Student: The target is the hydrogenase-1 expression protein HyaE from Alphaproteobacteria.

Target sequence: MFSPLFASIIERHDYAVCDEGAVAACAAREEFSVLFLAGDADRLMESNDVAVIFPELIKAFGGRLTPIVVARESERVLQRKYRFSAFPALVFLKRGEYLGAISRVRDWADYIEEISEILGREPSEPPPFKLPGQQKGAVDAHHHEHHEHE

Starting minibinder: MSREELKRLFTRLFIMILALKEMGVIDEETADREISRAQKIYSRWRKNPEDAIEELRELWDRYKDVILERAEEKFGDDDEFVRIIENMVEGA

Modelled complex:
């Protein structure tokens, strides 16, 4: 469930809320898309911070970015697909293919600089998955999250 | 006070102004003007960091009073919404 604040923002701006399949279908048709993966706002103070920033980011790029809000139930699947480290996150796609991601809140100048650089990239594979520090207990133990210190 | 602390204060002000806009408390033109005002104060930090911190804190205190009052006035029936705004103001 989205926070009441973010739910009101989604309604005010008429943002599409998409599961994984709808994201893929929509993003493939758009030159540039930005996915917003809000995370659990009850546990993540920055979730609401990025939620109020998101409309201003869309405005700042003059309609170049198609906004897509990721349905809460699809956030973990898309985190595994795009391999970003933390929520809240913004994922940038060109014709549905990965360009880059920004995790956590940034100041305004950093957003502008980072997004401008990301939009100039060629589509590429997401980075190798790294343990972003101790994300214990939330994932399958048999894969990337098993290290020697375990 | 360090540059990182000033940067955090400015970032919190920026977020609070945007929250006021998204709540419909201020319009877009007002939000743009207030962001510009805060940015001008922030840009003076190299010359007079203590003055910049003091001015940003004065804006913070003013916006805190406005956002808390308007959140209760407009959304007082939704305790969760009001609590979210209070948490954003406290910077917790």
């Amino acid at each position: 469930m989205f926070s009441p604040l973010f739910a009101s923002i989604i309604e005010r701006h008429d943002y599409a809320v998409c599961d994984e399949g709808a994201v893929a279908a929509c993003a493939a048709r758009e030159e540039f898309s930005v996915l917003f993966l809000a995370g659990d706002a009850d546990r993540l103070m920055e979730s609401n911070d990025v939620a109020v920033i998101f409309p201003e980011l869309i405005k700042a790029f003059g309609g170049r970015l198609t906004p897509i809000v990721v349905a809460r139930e699809s956030e973990r699947v898309l985190q595994r697909k795009y391999r970003f480290s933390a929520f809240p996150a913004l994922v940038f796609l060109k014709r549905g293919e990965y360009l880059g991601a920004i995790s956590r809140v940034r100041d305004w100048a950093d957003y502008i600089e980072e997004i401008s650089e990301i939009l100039g990239r060629e589509p590429s594979e997401p980075p190798p998955f790294k343990l972003p520090g101790q994300q214990k207990g939330a994932v399958d133990a048999h894969h990337h999250e098993h290290h020697e210190h375990e | 006070m360090s540059r990182e602390e000033l940067k955090r204060l400015f970032t919190r002000l920026f977020i609070m102004i945007l929250a006021l806009k998204e709540m419909g408390v201020i319009d877009e033109e007002t939000a743009d003007r207030e962001i510009s005002r805060a940015q001008k104060i922030y840009s003076r930090w190299r010359k007079n960091p203590e003055d910049a911190i003091e001015e940003l804190r004065e804006l913070w205190d003013r916006y805190k009073d406005v956002i808390l009052e308007r959140a209760e006035e407009k959304f007082g029936d939704d305790d969760e919404f009001v609590r979210i705004i209070e948490n954003m103001v406290e910077g917790a």

Every structure and binding effect discussed here is computed rather than measured.

If you try Ala19 to Arg and Glu22 to Arg in the binder, what outcome do you anticipate?

Tutor: A decline in predicted binding. Both sit on helix 1. Arg19 gains a salt bridge with target Asp49, but the binder's own Arg12 loses its bridge there. Glu22 pairs with target Arg12 and hydrogen-bonds to target His13, whereas Arg22 puts positive charge beside positive charge. The pose shifts, and the starting design stays.

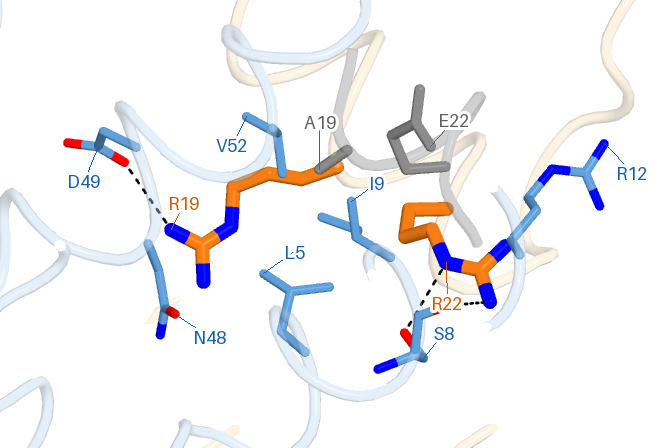
Glu22 to Arg and Ala19 to Arg near target Arg12, Asp49 and Val52, with old side chains gray, new ones orange and target residues blue. Dashes in these pictures mark polar contacts in a single prediction; only those that persist from model to model count as bonds in the text.

Student: Do Ala31 to Lys and Met88 to Phe reduce binding?

Tutor: No, they increase predicted binding. On helix 2, Ala31 has no lasting contact, while lysine reaches target Glu56 and forms a salt bridge. On helix 4, Phe88 keeps methionine's contacts with target Asn48 and Val52 and adds Leu5, plausibly covering that largely nonpolar patch better. Either could be responsible, and both carry forward.

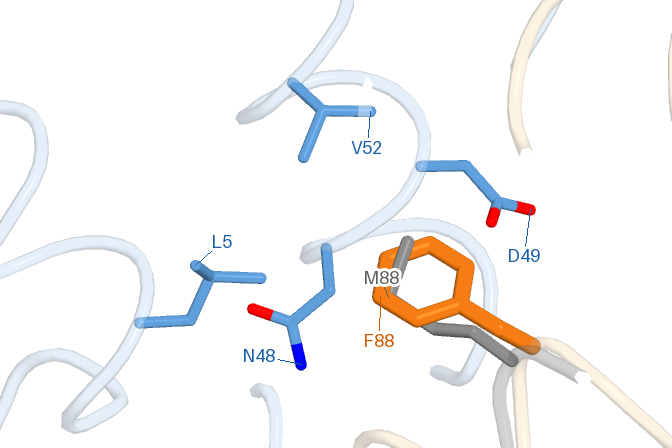
Met88 to Phe beside target Leu5, Asn48, Asp49 and Val52.

Student: Tighter or looser after Phe14 to Ile, Glu22 to Lys, Ile84 to Thr and Phe88 to Leu?

Tutor: Far looser, by prediction. No reliable pose emerges, so only the old contacts offer clues. Lysine reverses the charge facing target Arg12, while the other substitutions shrink side chains resting on target Trp108, Pro4 and Leu5.

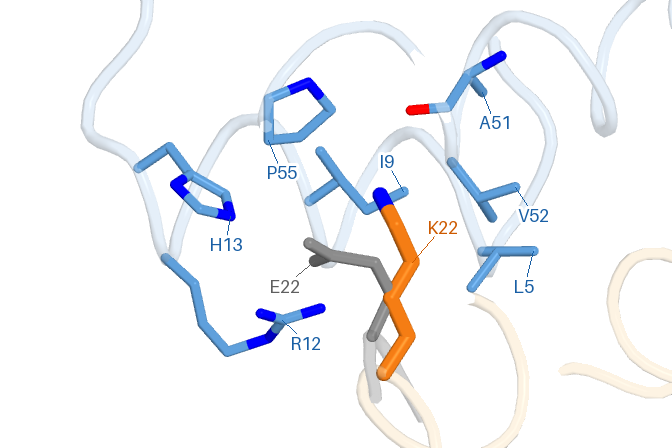
Glu22 to Lys, overlaid on the earlier pose, near target Ile9, Arg12 and His13.

Student: Does the variant with Thr11 to Val and Ala19 to Val retain less affinity than the best design so far?

Tutor: Yes, it is predicted to retain much less. Val11 still lies against target Asp107, and Val19 settles onto target Val52, which binder Glu22 stops touching. Removing a hydroxyl beside an aspartate may be costly, but these modest contact changes don't explain so large a drop.

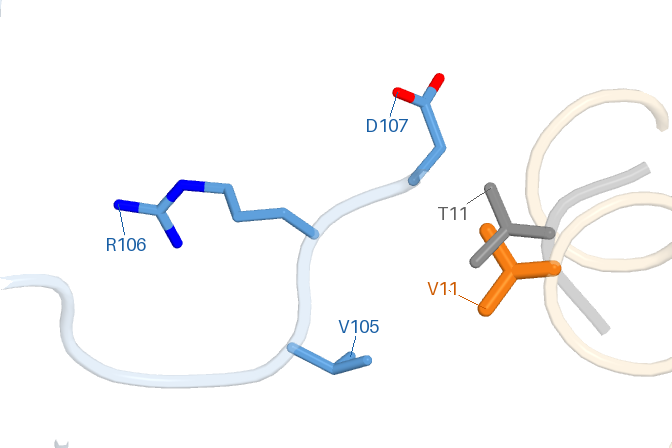
Thr11 to Val beside target Val105, Arg106 and Asp107.

Student: Could Thr11 to Lys and Leu18 to Phe give the binder a tighter hold?

Tutor: No, the modelled hold is looser. Both helix 1 positions keep their partners, with Lys11 adding target Val105 and Phe18 adding target Trp108. Binder Lys7, however, no longer rests on target Asp107. The larger side chains may crowd this region, though the cause is unclear.

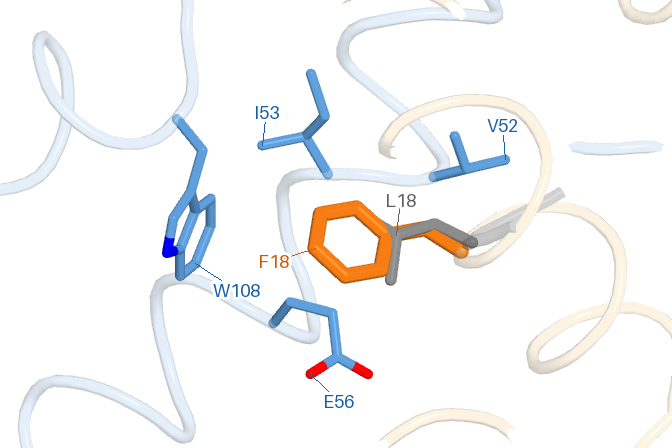
Leu18 to Phe among target Val52, Ile53, Glu56 and Trp108.

Student: What would you expect from Ile15 to Lys with Ile84 to Leu?

Tutor: A large decline in computed binding. Lys15 forms a salt bridge with target Asp49, but binder Arg12 loses that pairing, and the new charge sits by the target's nonpolar Ile53, which probably suits isoleucine better. Leu84 keeps target Leu5 but lets go of Pro4.

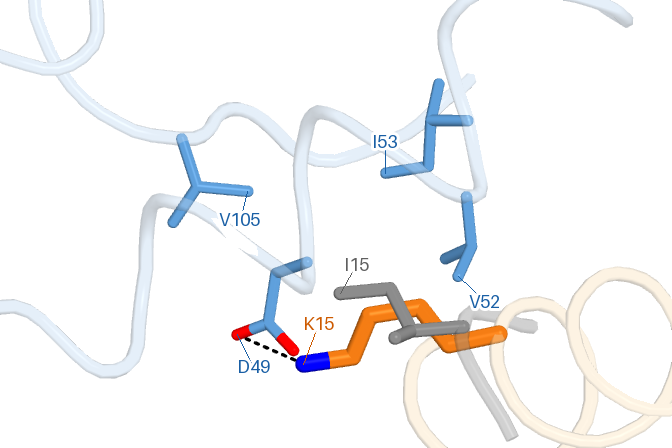
Ile15 to Lys near target Asp49, Val52 and Ile53.

Student: Do Met23 to Phe and Asn87 to His weaken binding?

Tutor: No, they are predicted to strengthen it. Phe23, on helix 1, sits against target Leu5, which methionine only grazes. On helix 4, Asn87 simply leans on target Met45. Histidine keeps that contact and hydrogen-bonds to the Met45 backbone and to target Asp49, its ring offering both a flat surface and polar nitrogens. The credit can't be divided, and both join the best design so far.

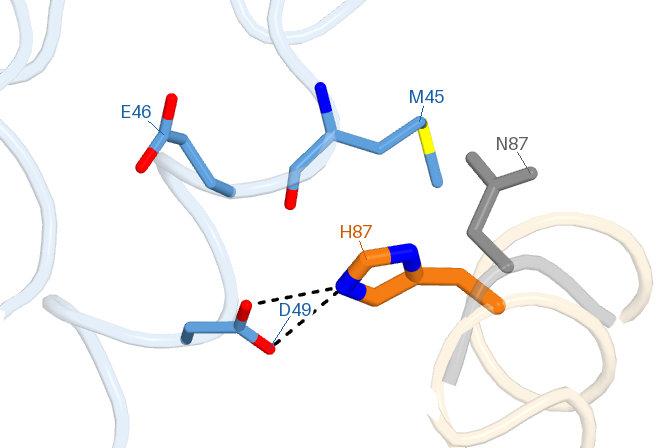
Asn87 to His beside target Met45, Glu46 and Asp49.

Student: Is binding tighter or looser with Asp32 to Tyr and Ile84 to Asn?

Tutor: Much looser in the prediction. Tyr32 gives up a salt bridge with target Lys59. Ile84 nestles among target Pro4, Leu5, Met45 and Asn48, whereas asparagine keeps only the packing against Pro4 and hydrogen-bonds to the Leu5 backbone. The pose shifts, and that bond seems a poor exchange for hydrophobic contact.

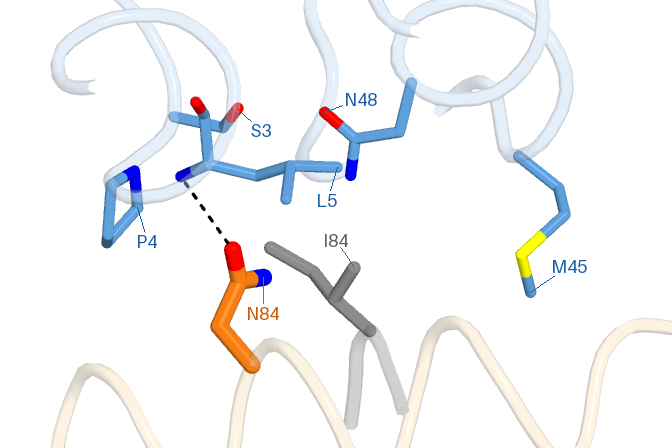
Ile84 to Asn among target Pro4, Leu5, Met45 and Asn48.

Student: Is less affinity retained with Lys7 to His, Arg8 to Lys, Asp32 to Trp and Ile84 to Val?

Tutor: Yes, far less predicted affinity. Lys7, on helix 1, forms salt bridges with target Asp107 and Asp110, and histidine trades these for a hydrogen bond to Asp107. Trp32 loses target Lys59, and the shorter Val84 reaches only target Leu5. Position 8 has no steady partner either way, so the other substitutions are likelier causes.

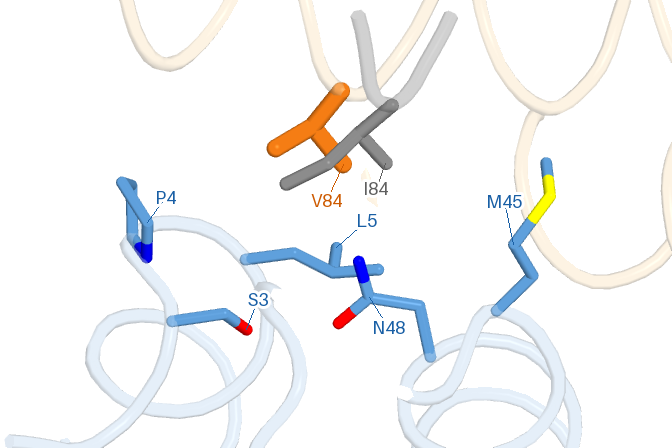
Ile84 to Val near target Pro4, Leu5, Met45 and Asn48.

Student: Could Phe14 to Tyr, Ile15 to Leu, Glu22 to Asp and Glu28 to Phe tighten the hold?

Tutor: No, the expected hold is far looser. This variant can't be placed with confidence, so its contacts are unknown. Phe28 cannot replace glutamate's salt bridge with target Lys59, and Asp22 may be too short for target Arg12 and His13. Even the mild changes at 14 and 15 could disturb the fit against target Trp108 and Ile53.

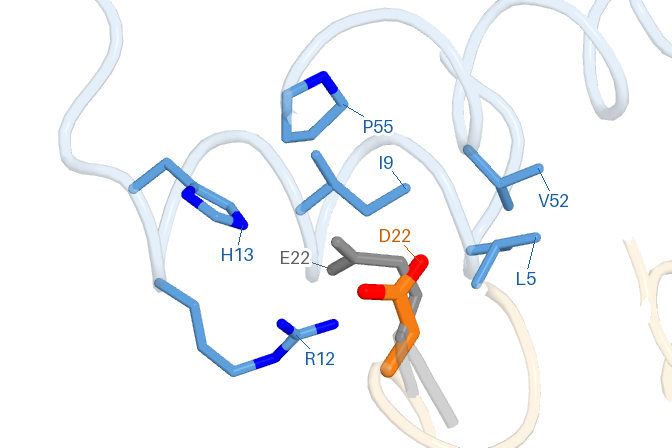
Glu22 to Asp, overlaid on the earlier pose, near target Ile9, Arg12 and His13.

Student: What do you anticipate for Lys7 to Met, Glu22 to Gln, Glu28 to Leu and Arg83 to Asn?

Tutor: A steep decline in modelled binding. Met7 forfeits the salt bridges to target Asp107 and Asp110, and Leu28 the bridge to target Lys59. Gln22 leaves target Arg12 and His13 to hydrogen-bond with Ser8. Binder Arg83 only brushes the target anyway, so the lost charge pairs are the likelier explanation.

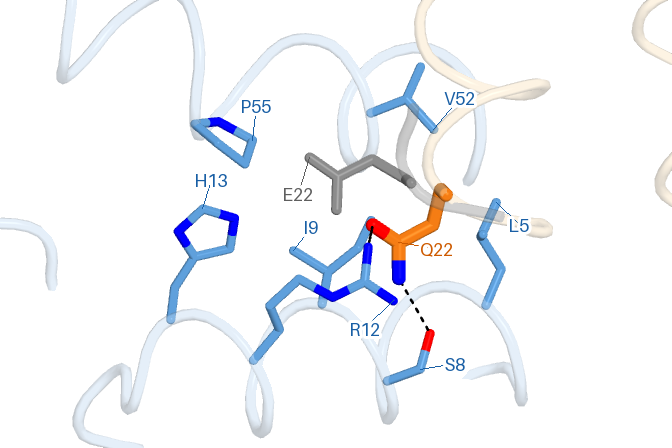
Glu22 to Gln near target Ser8, Ile9, Arg12 and His13.

Student: Does combining Phe81 to Tyr with Phe88 to Met reduce binding?

Tutor: Yes, it reduces predicted binding. Tyr81, on helix 4, stays against target Pro4 and Leu5 and adds a hydrogen bond to the Pro4 backbone. Met88, though, loses phenylalanine's contacts with target Leu5 and Asp49, which suggests the broad ring is useful there.

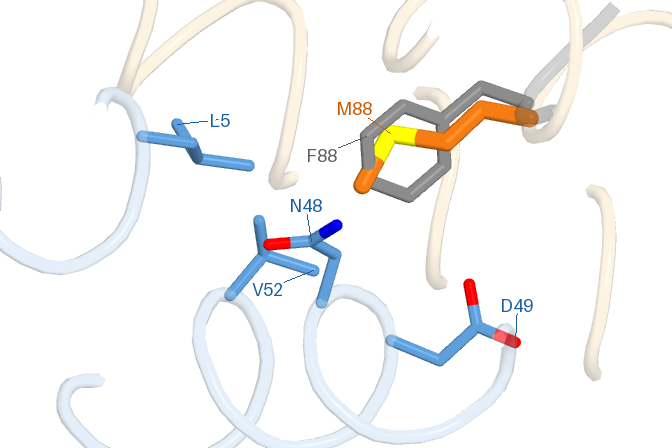
Phe88 to Met beside target Leu5, Asn48, Asp49 and Val52.

Student: Tighter or looser if Phe81 to Tyr comes with Phe88 to Lys instead?

Tutor: Far looser, as computed. Lys88 leaves target Leu5 and Val52 for Met45 and a salt bridge with Asp49, and Tyr81 now only skims the target. This variant differs from the previous round's only at 88, so lysine fares worse there than methionine, probably because it abandons the nonpolar patch.

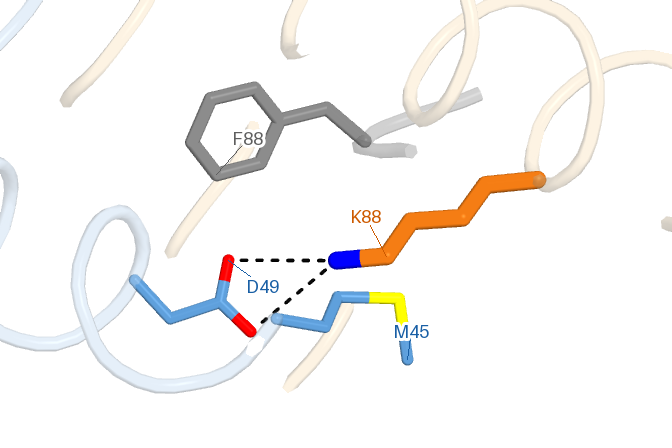
Phe88 to Lys near target Met45 and Asp49, with the old binder overlaid on the new pose.

Student: Does a variant with Arg8 to Tyr, Phe14 to Leu, Ile15 to Thr and Ile84 to Gly keep less affinity than the best design so far?

Tutor: Yes, it is expected to keep much less. There is no trustworthy pose to inspect. Presumably Leu14 and Thr15 offer less hydrophobic surface to target Trp108 and Ile53, while Gly84 removes the side chain facing target Pro4 and Leu5 and may loosen helix 4.

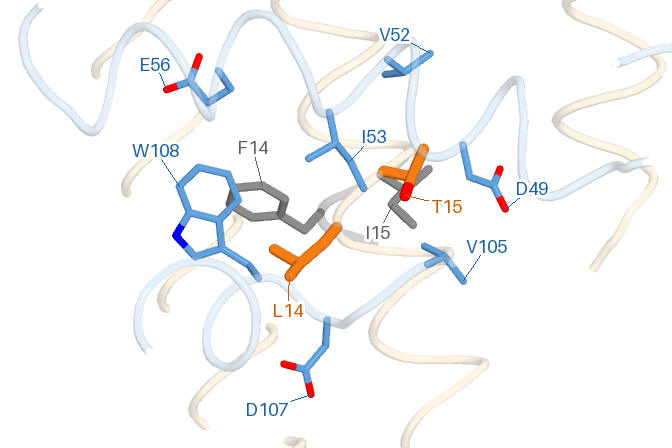
Ile15 to Thr and Phe14 to Leu near target Asp49, Ile53 and Trp108.

Student: Might Lys21 to Arg and Ile35 to Met give a tighter hold?

Tutor: No, the predicted hold stays similar, and neither is kept. Both original residues make only glancing contact. Met35, on helix 2, reaches target Glu56, while Arg21 brings its charge near target Arg12, and binder Glu22 loses its backbone hydrogen bond with that residue. Small gains and losses may cancel.

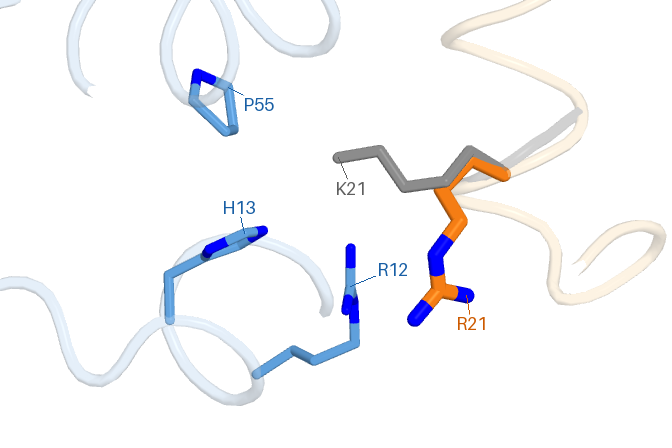
Lys21 to Arg near target Arg12, His13 and Pro55.

Student: What should follow from Leu18 to Pro, Phe23 to Asp, Ile35 to Val and Phe81 to Tyr?

Tutor: A large decline in predicted binding. Without a dependable pose, I can only reason from chemistry. Proline is likely to disrupt helix 1 where it meets target Val52 and Ile53, and Asp23 puts a charge where a ring covered target Leu5.

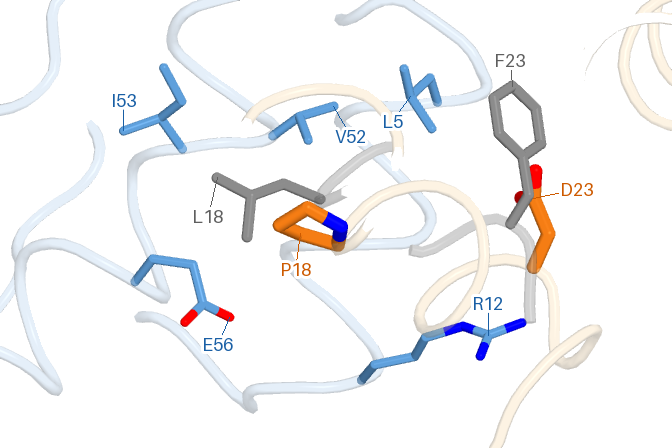
Leu18 to Pro and Phe23 to Asp near target Leu5, Val52 and Ile53.

Student: Do Arg8 to His, Leu18 to Ala, Ala71 to Gly and Phe81 to Tyr reduce binding?

Tutor: No, computed binding increases, and all four carry forward. Ala18 keeps target Val52 but gives up Ile53 and Glu56. Binder Phe10 now meets target Trp108, and binder Lys7 meets target Ala109 while losing its bridge to Asp107. Perhaps a smaller residue at 18 lets helix 1 settle differently. Tyr81 keeps phenylalanine's partners, His8 just grazes target Asp107, and position 71, on helix 3, still has no steady contact, so the gain has no clear single source.

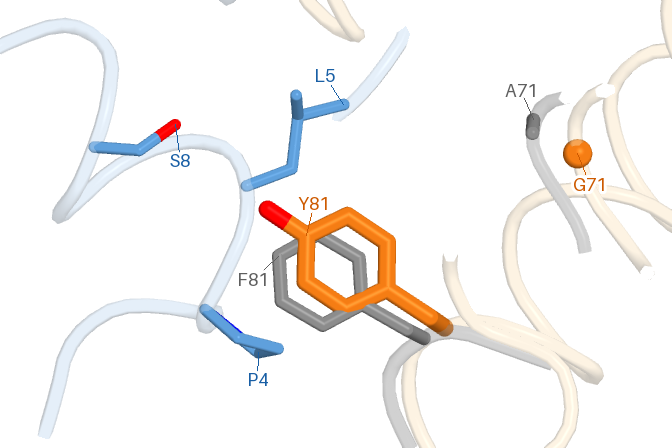
Phe81 to Tyr and Ala71 to Gly, shown with target Pro4, Leu5 and Ser8.

Student: Tighter or looser after Gly24 to Glu and Ile35 to Met?

Tutor: Neither, really, in the prediction. Glu24 reaches from a loop to form a salt bridge with target Arg12, where glycine has no partner, and Met35 again meets target Glu56. Possibly offsetting this, binder Ile15 loses target Ile53 and binder Lys21 loses its bridge to Glu56. Neither substitution is kept.

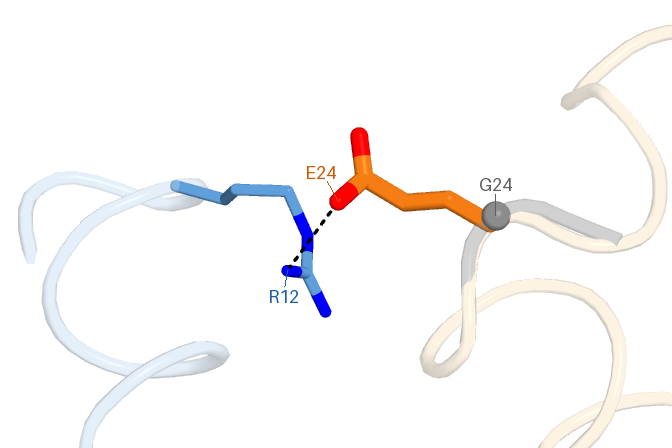
Gly24 to Glu beside target Arg12.

Student: Which design is best overall?

Tutor: The one from round seventeen, predicted to bind far better than the start, with a confidently modelled interface. It carries Arg8 to His, Leu18 to Ala, Met23 to Phe, Ala31 to Lys, Ala71 to Gly, Phe81 to Tyr, Asn87 to His and Met88 to Phe.

Final sequence: MSREELKHLFTRLFIMIAALKEFGVIDEETKDREISRAQKIYSRWRKNPEDAIEELRELWDRYKDVILERGEEKFGDDDEYVRIIEHFVEGA

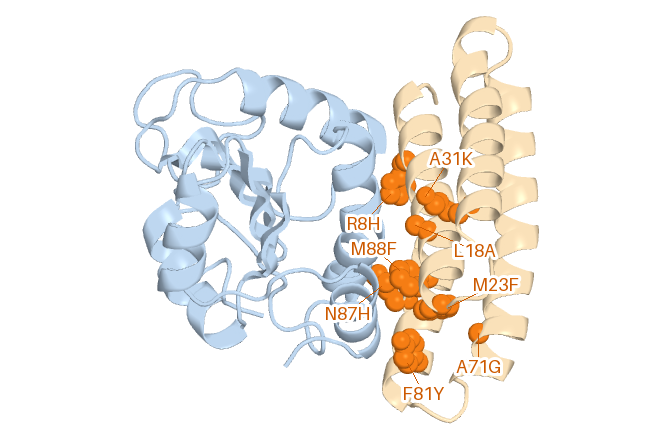
The whole final complex, with the target pale blue, the binder pale orange and side chains that differ from the start as orange spheres.

Student: What does this target want from a binder?

Tutor: The substitutions come in groups, so individual roles are inferred. The predictions favor hydrophobic cover over target Pro4, Leu5 and Val52, from aromatic rings at binder positions 23, 81 and 88 and isoleucine at 84. Along helix 1, they favor Phe10 and Phe14 against target Trp108 and Ile15 against target Ile53, while alanine suffices at 18.

Around that core, they favor matched polar partners: binder Glu22 with target Arg12 and His13, His87 with target Met45 and Asp49, Lys31 with target Glu56, acids at 28 and 32 with target Lys59, and Lys7 and Thr11 by target Asp110 and Asp107.

They disfavor variants that replace Glu22 or Ile84, even conservatively, put charge at 15, 23 or 88, or place proline in helix 1. A new salt bridge brings no predicted gain here when it comes at the cost of hydrophobic packing.